Shaping a minibinder for a PaaX-like domain

The target is the transcriptional repressor PaaX-like central Cas2-like domain-containing protein from a Patescibacteria bacterium, possibly a single domain of it: MKKNFGENLLIAIGEFSLAVWDVFSRESLSKKMLKMGGVDTRYFNRSLKRYENSGLIKSFKKDDKKYYQLTEKGFLKLNEHQIKKGFNLKQKRWDGRWRLVIFDVPEERKYAREALRRRLKFFKFFPFQKSVFVFPYPCEKEIRALGEYFKINDMIEIIITDCLGSRNEEIKSFFNL

The starting design is a 65-residue minibinder: MEEKKKELYQYLKRQAAFILKLFKNNIKDDSEDDEEAKKKFEKLKKKFEKEFEKEFKKQYKKLLQ

Backbone model:
């Protein structure tokens, strides 16, 4: 059994972004396809149950069909994985360009603003200013996912530049570039 | 009847699409290069498409009864 199976299941649920159709009814096409691909249906069901019990996914019924959907906790967990995977790109070549994540979040949304800052710092974005963070690699997908989670996506801009002014060498040293 | 046929098709299509995405990700993780991954995925996708058609015909036949 692949060590990354559960993670890939969670990713697949998130990629549909909406409810997952009930694919586990008796004699379902889904069960046949799982078996054809070499996946134990009992292991598949245990993975779903484990994620539901830990609060990463939830199920609900609509029109007599069962759906699975990421919870807020599940979406956040998936984002952490995607950013960690992106951050662990020591084998990637740098294109010489910087990605500036700029956000202007009003005071009534201050908890979302601080949550975004903490996430960016945790994932080793460089804190250029209070609301400006720098990363050397492509990250728009991950940043938009964070913005969607905190419901501030329309308050975030991503600017690509090849120059950070007087701090350019400092920031290159921070990322070991 | 036409509406029921369309609903059955879309229901099975959604099941197939989700499972295909899951296996696409798994094959990428297990493959050492992209060409190997594409080859394995296309082989599995063809098997899935045949099974989808077979299951659709089977369930549509039951619907007519």
């Amino acid at each position: 059994m692949k060590k990354n199976f559960g993670e890939n299941l969670l990713i697949a649920i998130g990629e549909f972004s909406l409810a997952v159709w009930d694919v586990f009814s008796r004699e379902s096409l889904s069960k046949k396809m799982l078996k054809m691909g070499g996946v134990d249906t009992r292991y598949f069901n245990r993975s779903l149950k484990r994620y539901e019990n830990s609060g990463l996914i939830k199920s609900f019924k609509k029109d007599d069909k069962k759906y699975y959907q990421l919870t807020e906790k599940g979406f956040l967990k998936l984002n952490e994985h995607q950013i960690k995977k992106g951050f662990n790109l020591k084998q990637k070549r740098w294109d010489g360009r910087w990605r500036l994540v700029i956000f202007d979040v009003p005071e009534e949304r201050k908890y979302a603003r601080e949550a975004l800052r903490r996430r960016l710092k945790f994932f080793k974005f460089f804190p250029f200013q209070k609301s400006v963070f720098v990363f050397p690699y492509p990250c728009e997908k991950e940043i938009r996912a964070l913005g969607e989670y905190f419901k501030i996506n329309d308050m975030i801009e991503i600017i690509i530049t090849d120059c950070l002014g007087s701090r350019n060498e400092e920031i290159k040293s921070f990322f070991n570039l | 009847m036409e509406e029921k046929k369309k609903e059955l098709y879309q229901y099975l299509k959604r099941q197939a699409a989700f499972i295909l995405k899951l296996f696409k990700n798994n094959i990428k993780d297990d493959s050492e290069d992209d060409e190997e991954a594409k080859k394995k995925f296309e082989k599995l996708k063809k098997k899935f498409e045949k099974e989808f058609e077979k299951e659709f015909k089977k369930q549509y036949k039951k619907l007519l009864q």

The site is mostly helical. The binder's first helix lies against the target's F5, N8, L9, A12, E15 and F16 and reaches across to its M33, L34 and F44. The second helix meets the target's L29, K32 and M36. All structures and binding effects here come from computation, not from experiment. Each mutant is built on the best design so far, called the incumbent, and compared with it.

Q: What do A17Q and K21R do together? Binder A17 touches target F16, while binder K21 lies against target A12 and F16 and forms a salt bridge with E15.

A: Predicted binding is about the same, so the starting design stays. Q17 still touches target F16, and R21 keeps the salt bridge but leaves target A12.

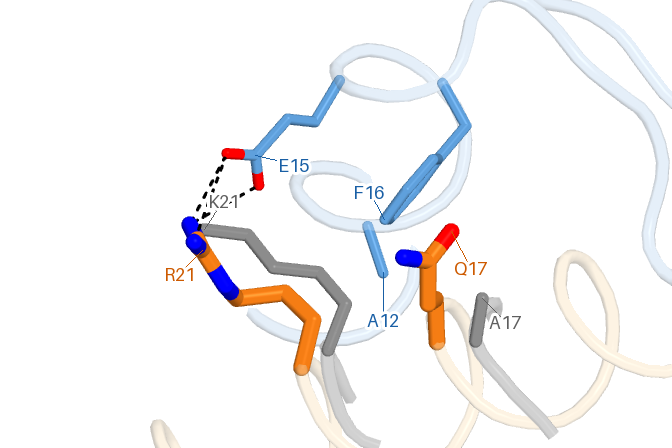
Mutations A17Q and K21R, with old side chains in gray, new ones in orange, and target A12, E15 and F16 in blue. Dashes in these pictures mark polar contacts in a single prediction; the discussion ignores those that don't recur across predictions.

Q: How does N26Q fare with F52M? Binder N26 hydrogen-bonds to target N8, and binder F52 only grazes target L29.

A: The pair is expected to help, and this mutant becomes the incumbent. Q26 keeps the bond to target N8, adds one to the target's K3 backbone and touches its F5. M52 settles against target L29, though binder Q15 loses a backbone bond to target S30. Glutamine's reach and methionine's flexibility may both contribute, but their shares cannot be separated.

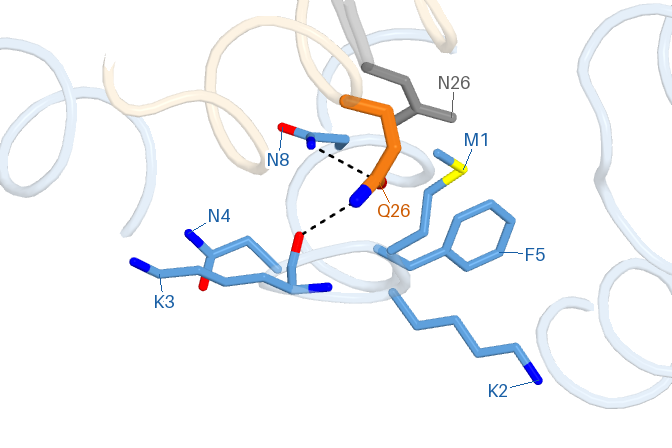
Mutation N26Q beside target K2, K3, F5 and N8.

Q: What about F48M, where the binder's ring rests on target M33 and M36?

A: The predicted effect is positive, and the mutation is carried forward. M48 touches the same methionines, while binder L44 now reaches target M36 and binder F18 reaches target V20. A flexible chain may fit this patch more easily than a rigid ring.

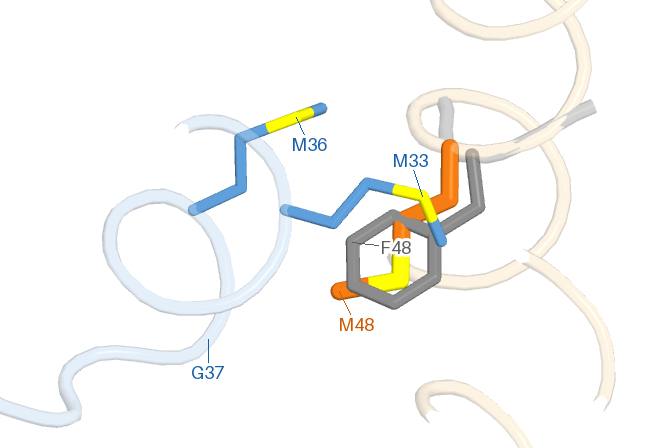
Mutation F48M with target M33, M36 and G37.

Q: Binder E51 touches target L29 and M36 and forms a salt bridge with target K32. What follows from E51H?

A: This mutant is predicted to bind worse and is set aside. H51 still lies against target K32 and M36, but the salt bridge and the L29 contact are gone. Mostly neutral histidine probably cannot replace the negative charge beside the lysine.

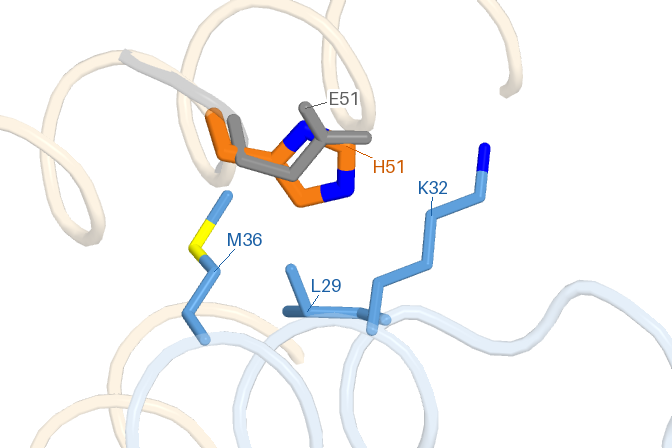
Mutation E51H with target L29, K32 and M36.

Q: What happens with L22Q and D29Q? Binder L22 sits among target F5, N8, L9 and F44, and binder D29 hydrogen-bonds to target N4 and N8.

A: The pair is predicted to destabilize the complex greatly, and neither is kept. Q22 bonds to the backbone of target F5 and L9 but leaves F44, and Q29 holds only target N8. Binder Q26 and D30 also lose contacts. Placing a polar amide in an oily pocket is a likely cost, although D29Q may share the blame.

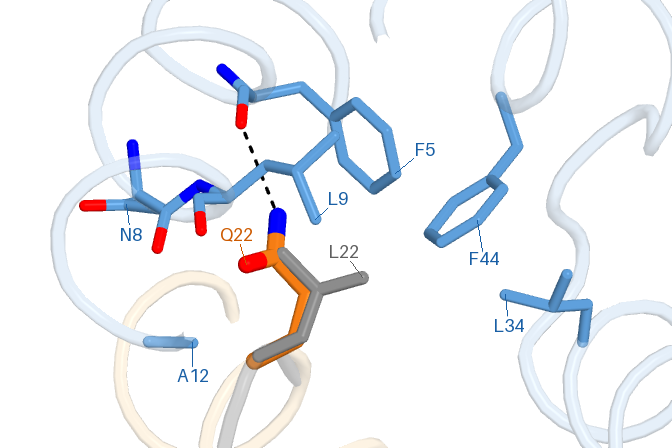
Mutation L22Q among target F5, N8, L9 and F44.

Q: What does E51K do to the binder glutamate's pairing with target K32?

A: It is expected to hurt binding, so E51 stays. K51 touches target K32 and M36 but, like histidine, loses the salt bridge and target L29. The missing acid could explain both results, with lysine perhaps adding repulsion.

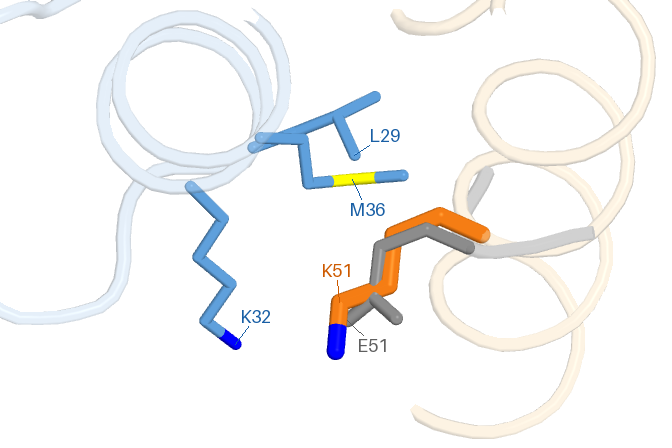
Mutation E51K near target L29, K32 and M36.

Q: Binder D30 hydrogen-bonds to the backbone of target K3. How does D30E compare?

A: The predicted effect is neutral, and the incumbent holds. E30 gives up that bond and merely brushes target K2, which suggests the bond contributes little.

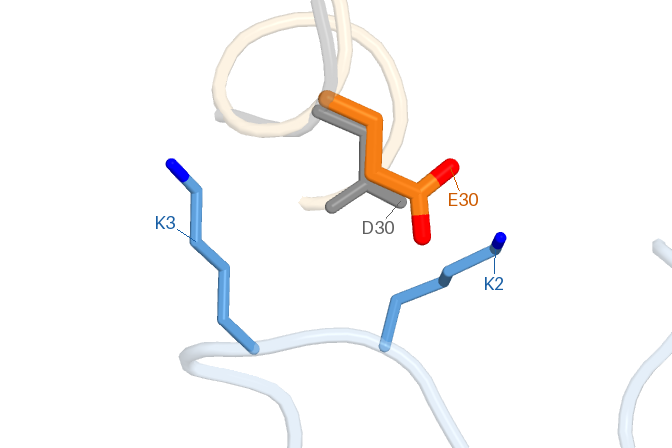
Mutation D30E next to target K2 and K3.

Q: What comes of F18W, at a binder ring that contacts target A12, I13, F16, V20 and F44?

A: Modelled binding hardly moves, so F18 remains. W18 keeps target F16 and F44 and trades the rest for target L18, while binder I19, K21 and L22 each shed a contact. The contacts do not explain why these losses cost so little.

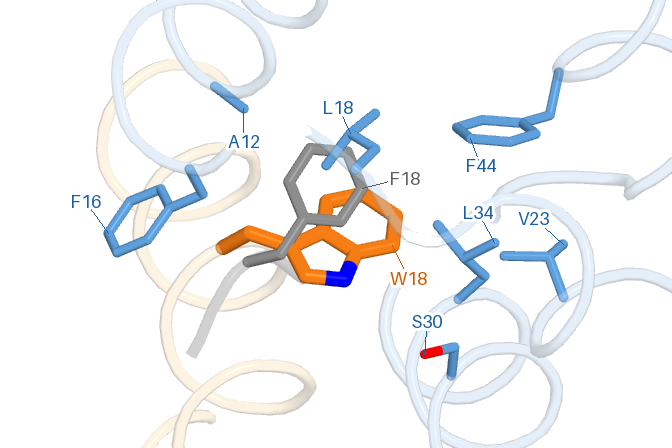
Mutation F18W among target A12, F16, L18 and F44.

Q: And F23L, where the binder's phenylalanine covers target L34, G37 and V39?

A: It is predicted neither to help nor to hurt, and is not adopted. Of those target residues, L23 reaches only G37, so the full ring appears dispensable.

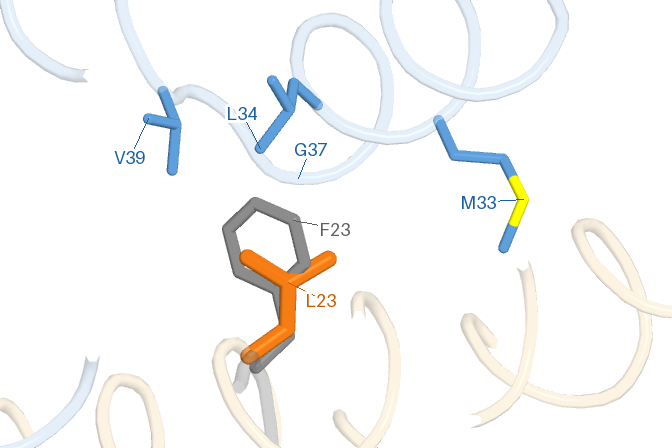
Mutation F23L with target L34, G37 and V39.

Q: Binder I19 lies against target M33 and L34. What is the effect of I19F?

A: The mutant is predicted to bind better and takes over as incumbent. F19 keeps those partners and adds target S30 and F44, and binder R14 now touches target F16 and bonds to its backbone. Binder A16, L22 and E51 lose their hold on target M33, F44 and L29, respectively. The ring probably fills space that isoleucine leaves open.

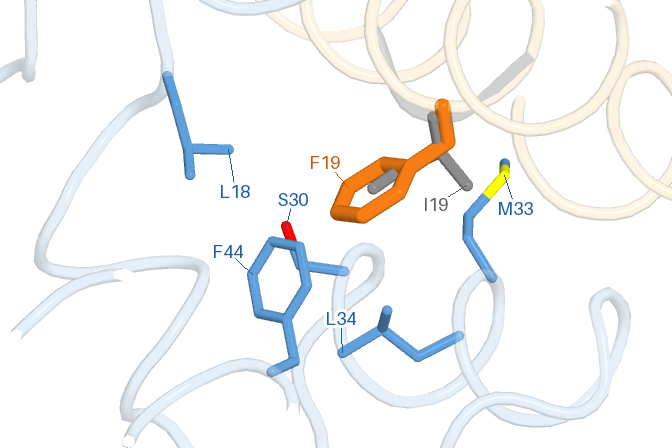
Mutation I19F among target S30, M33, L34 and F44.

Q: Binder Q59 has no lasting contact with the target. What does Q59R bring?

A: No real change in binding is predicted, and Q59 is retained. R59 forms a salt bridge with target D22, while binder R14 loses its backbone bond to target F16. The two may offset each other, or water may weaken the new pairing.

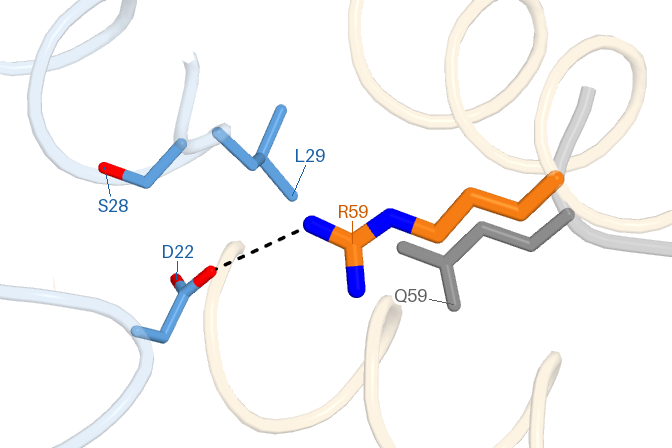
Mutation Q59R near target D22, S28 and L29.

Q: How do L22F and N25L fare together? Binder L22 now touches target F5, N8 and L9, and binder N25 touches target N8.

A: Predicted binding is level with the incumbent, which stays. F22 keeps the same partners and L25 adds target I11, but binder Q26 and D30 lose their bonds to the target's K3 backbone. Gains and losses may cancel.

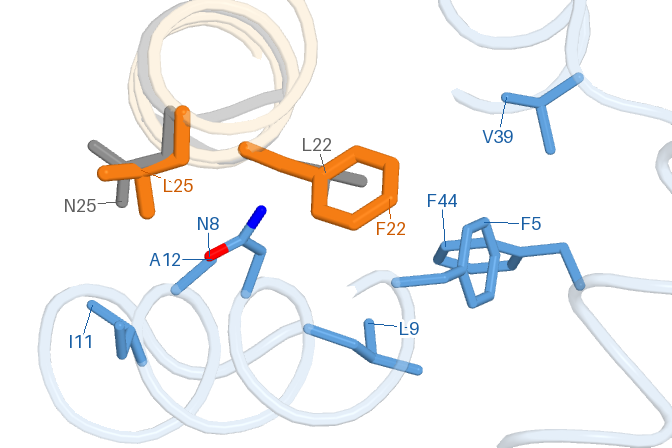
Mutations L22F and N25L with target F5, N8, L9 and I11.

Q: What does L22F do alone, at that same contact with target F5, N8 and L9?

A: The predicted effect is again neutral, so L22 is kept. The ring meets the same residues, while binder Q26 loses target K2 and the K3 backbone. The pocket seems to accept either hydrophobic side chain, and N25L apparently adds little.

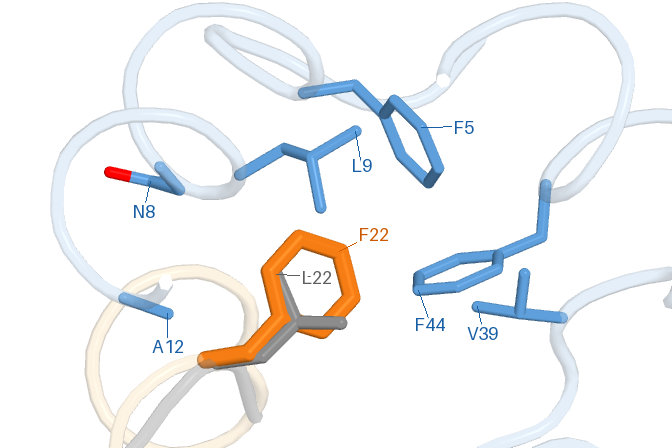
Mutation L22F among target F5, N8, L9 and F44.

Q: Binder Q26 touches target K2 and F5 and hydrogen-bonds to the target's N8 and K3 backbone. What happens with Q26S?

A: The predicted effect is negative, and Q26 stays. S26 only skims target K2 and N8, probably because it is too short to span the gap. This supports a role for glutamine without settling how much F52M contributes.

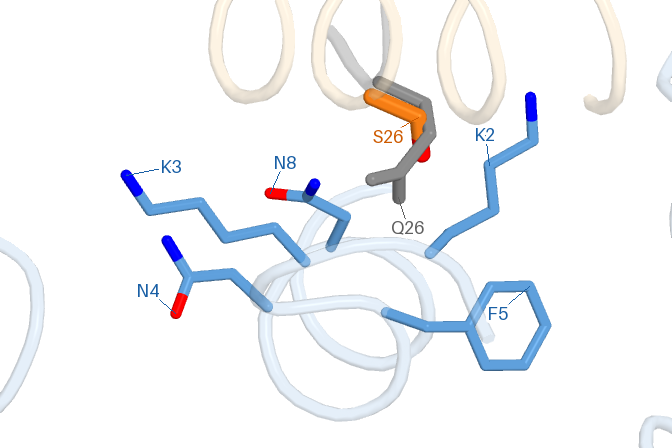
Mutation Q26S beside target K2, K3, F5 and N8.

Q: What about Y11F with K21R? Binder Y11 rests on target K65 and Y67, and binder K21 meets target A12, E15 and F16.

A: The mutant is expected to bind about as well as the incumbent and is not taken up. F11 adds target W21, and R21 preserves the salt bridge with target E15. Both swaps conserve the side chain's character, which may explain the tie.

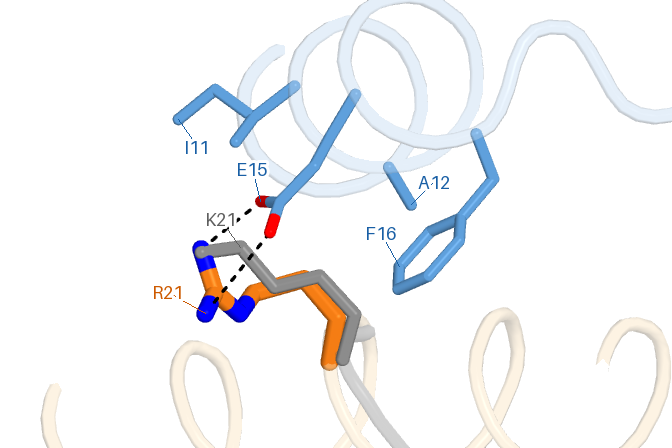
Mutation K21R with target A12, E15 and F16.

Q: Binder A16 makes only glancing contact with target M33. What does A16L do?

A: Computed binding is essentially unchanged, leaving A16 in place. L16 presses against target M33, but binder F19 loses target F44, possibly an even trade.

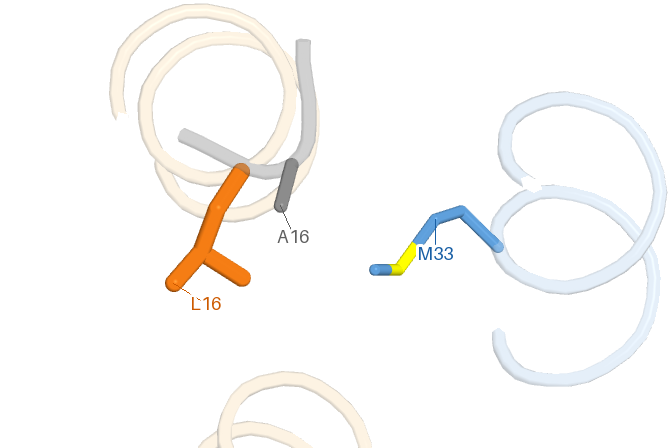
Mutation A16L next to target M33.

Q: How does D29S fare, where the binder's aspartate hydrogen-bonds to target N4 and N8?

A: It is predicted neither to stabilize nor to destabilize the complex, and the incumbent stands. S29 keeps the bond to target N8 and touches target K3, so the lost bond to target N4 seems replaceable.

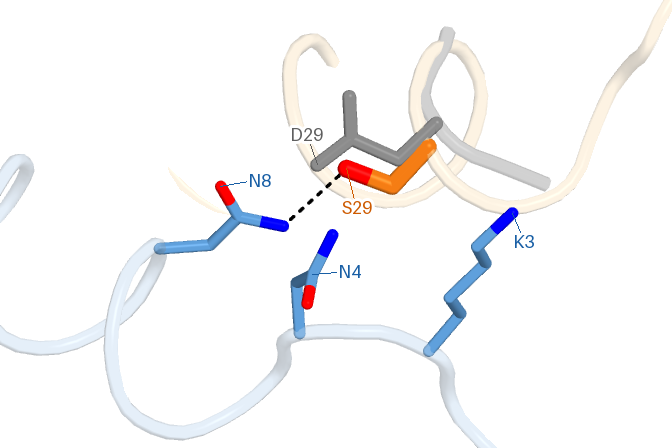
Mutation D29S with target K3, N4 and N8.

The best design overall carries I19F, N26Q, F48M and F52M. It is predicted to bind far better than the start, and its interface is modelled with confidence: MEEKKKELYQYLKRQAAFFLKLFKNQIKDDSEDDEEAKKKFEKLKKKMEKEMEKEFKKQYKKLLQ

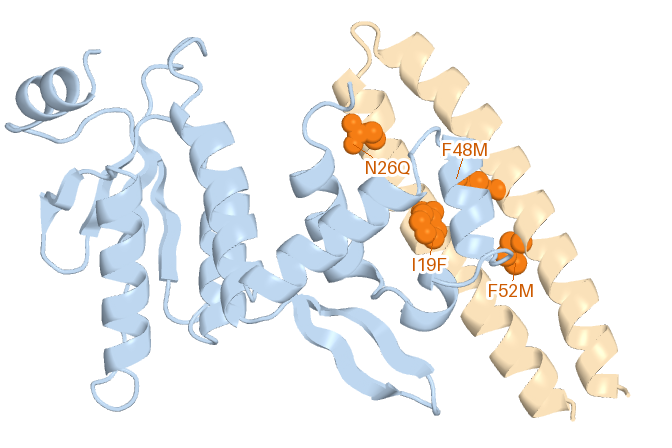
The final complex, with the target in pale blue, the binder in pale orange and the side chains that differ from the start as orange spheres.

The predictions favor a hydrophobic center on the binder's first helix: an aromatic ring at 18, phenylalanine at 19 against target M33, L34 and F44, and leucine or phenylalanine at 22 and 23. On the second helix they favor methionine at 48 against target M33 and M36. Methionine at 52 meets target L29, though its benefit is seen only together with N26Q.

Around that center, they favor glutamine at binder position 26, long enough to reach the target's K3 backbone and N8, and glutamate at 51 opposite target K32. Lysine or arginine at 21 pairs with target E15, and the swaps tried at 11, 16, 17, 25, 30 and 59 make little predicted difference. The changes to avoid are replacing the acid at 51 with histidine or lysine, shortening 26 to serine and, on the evidence of a double mutant, making 22 polar.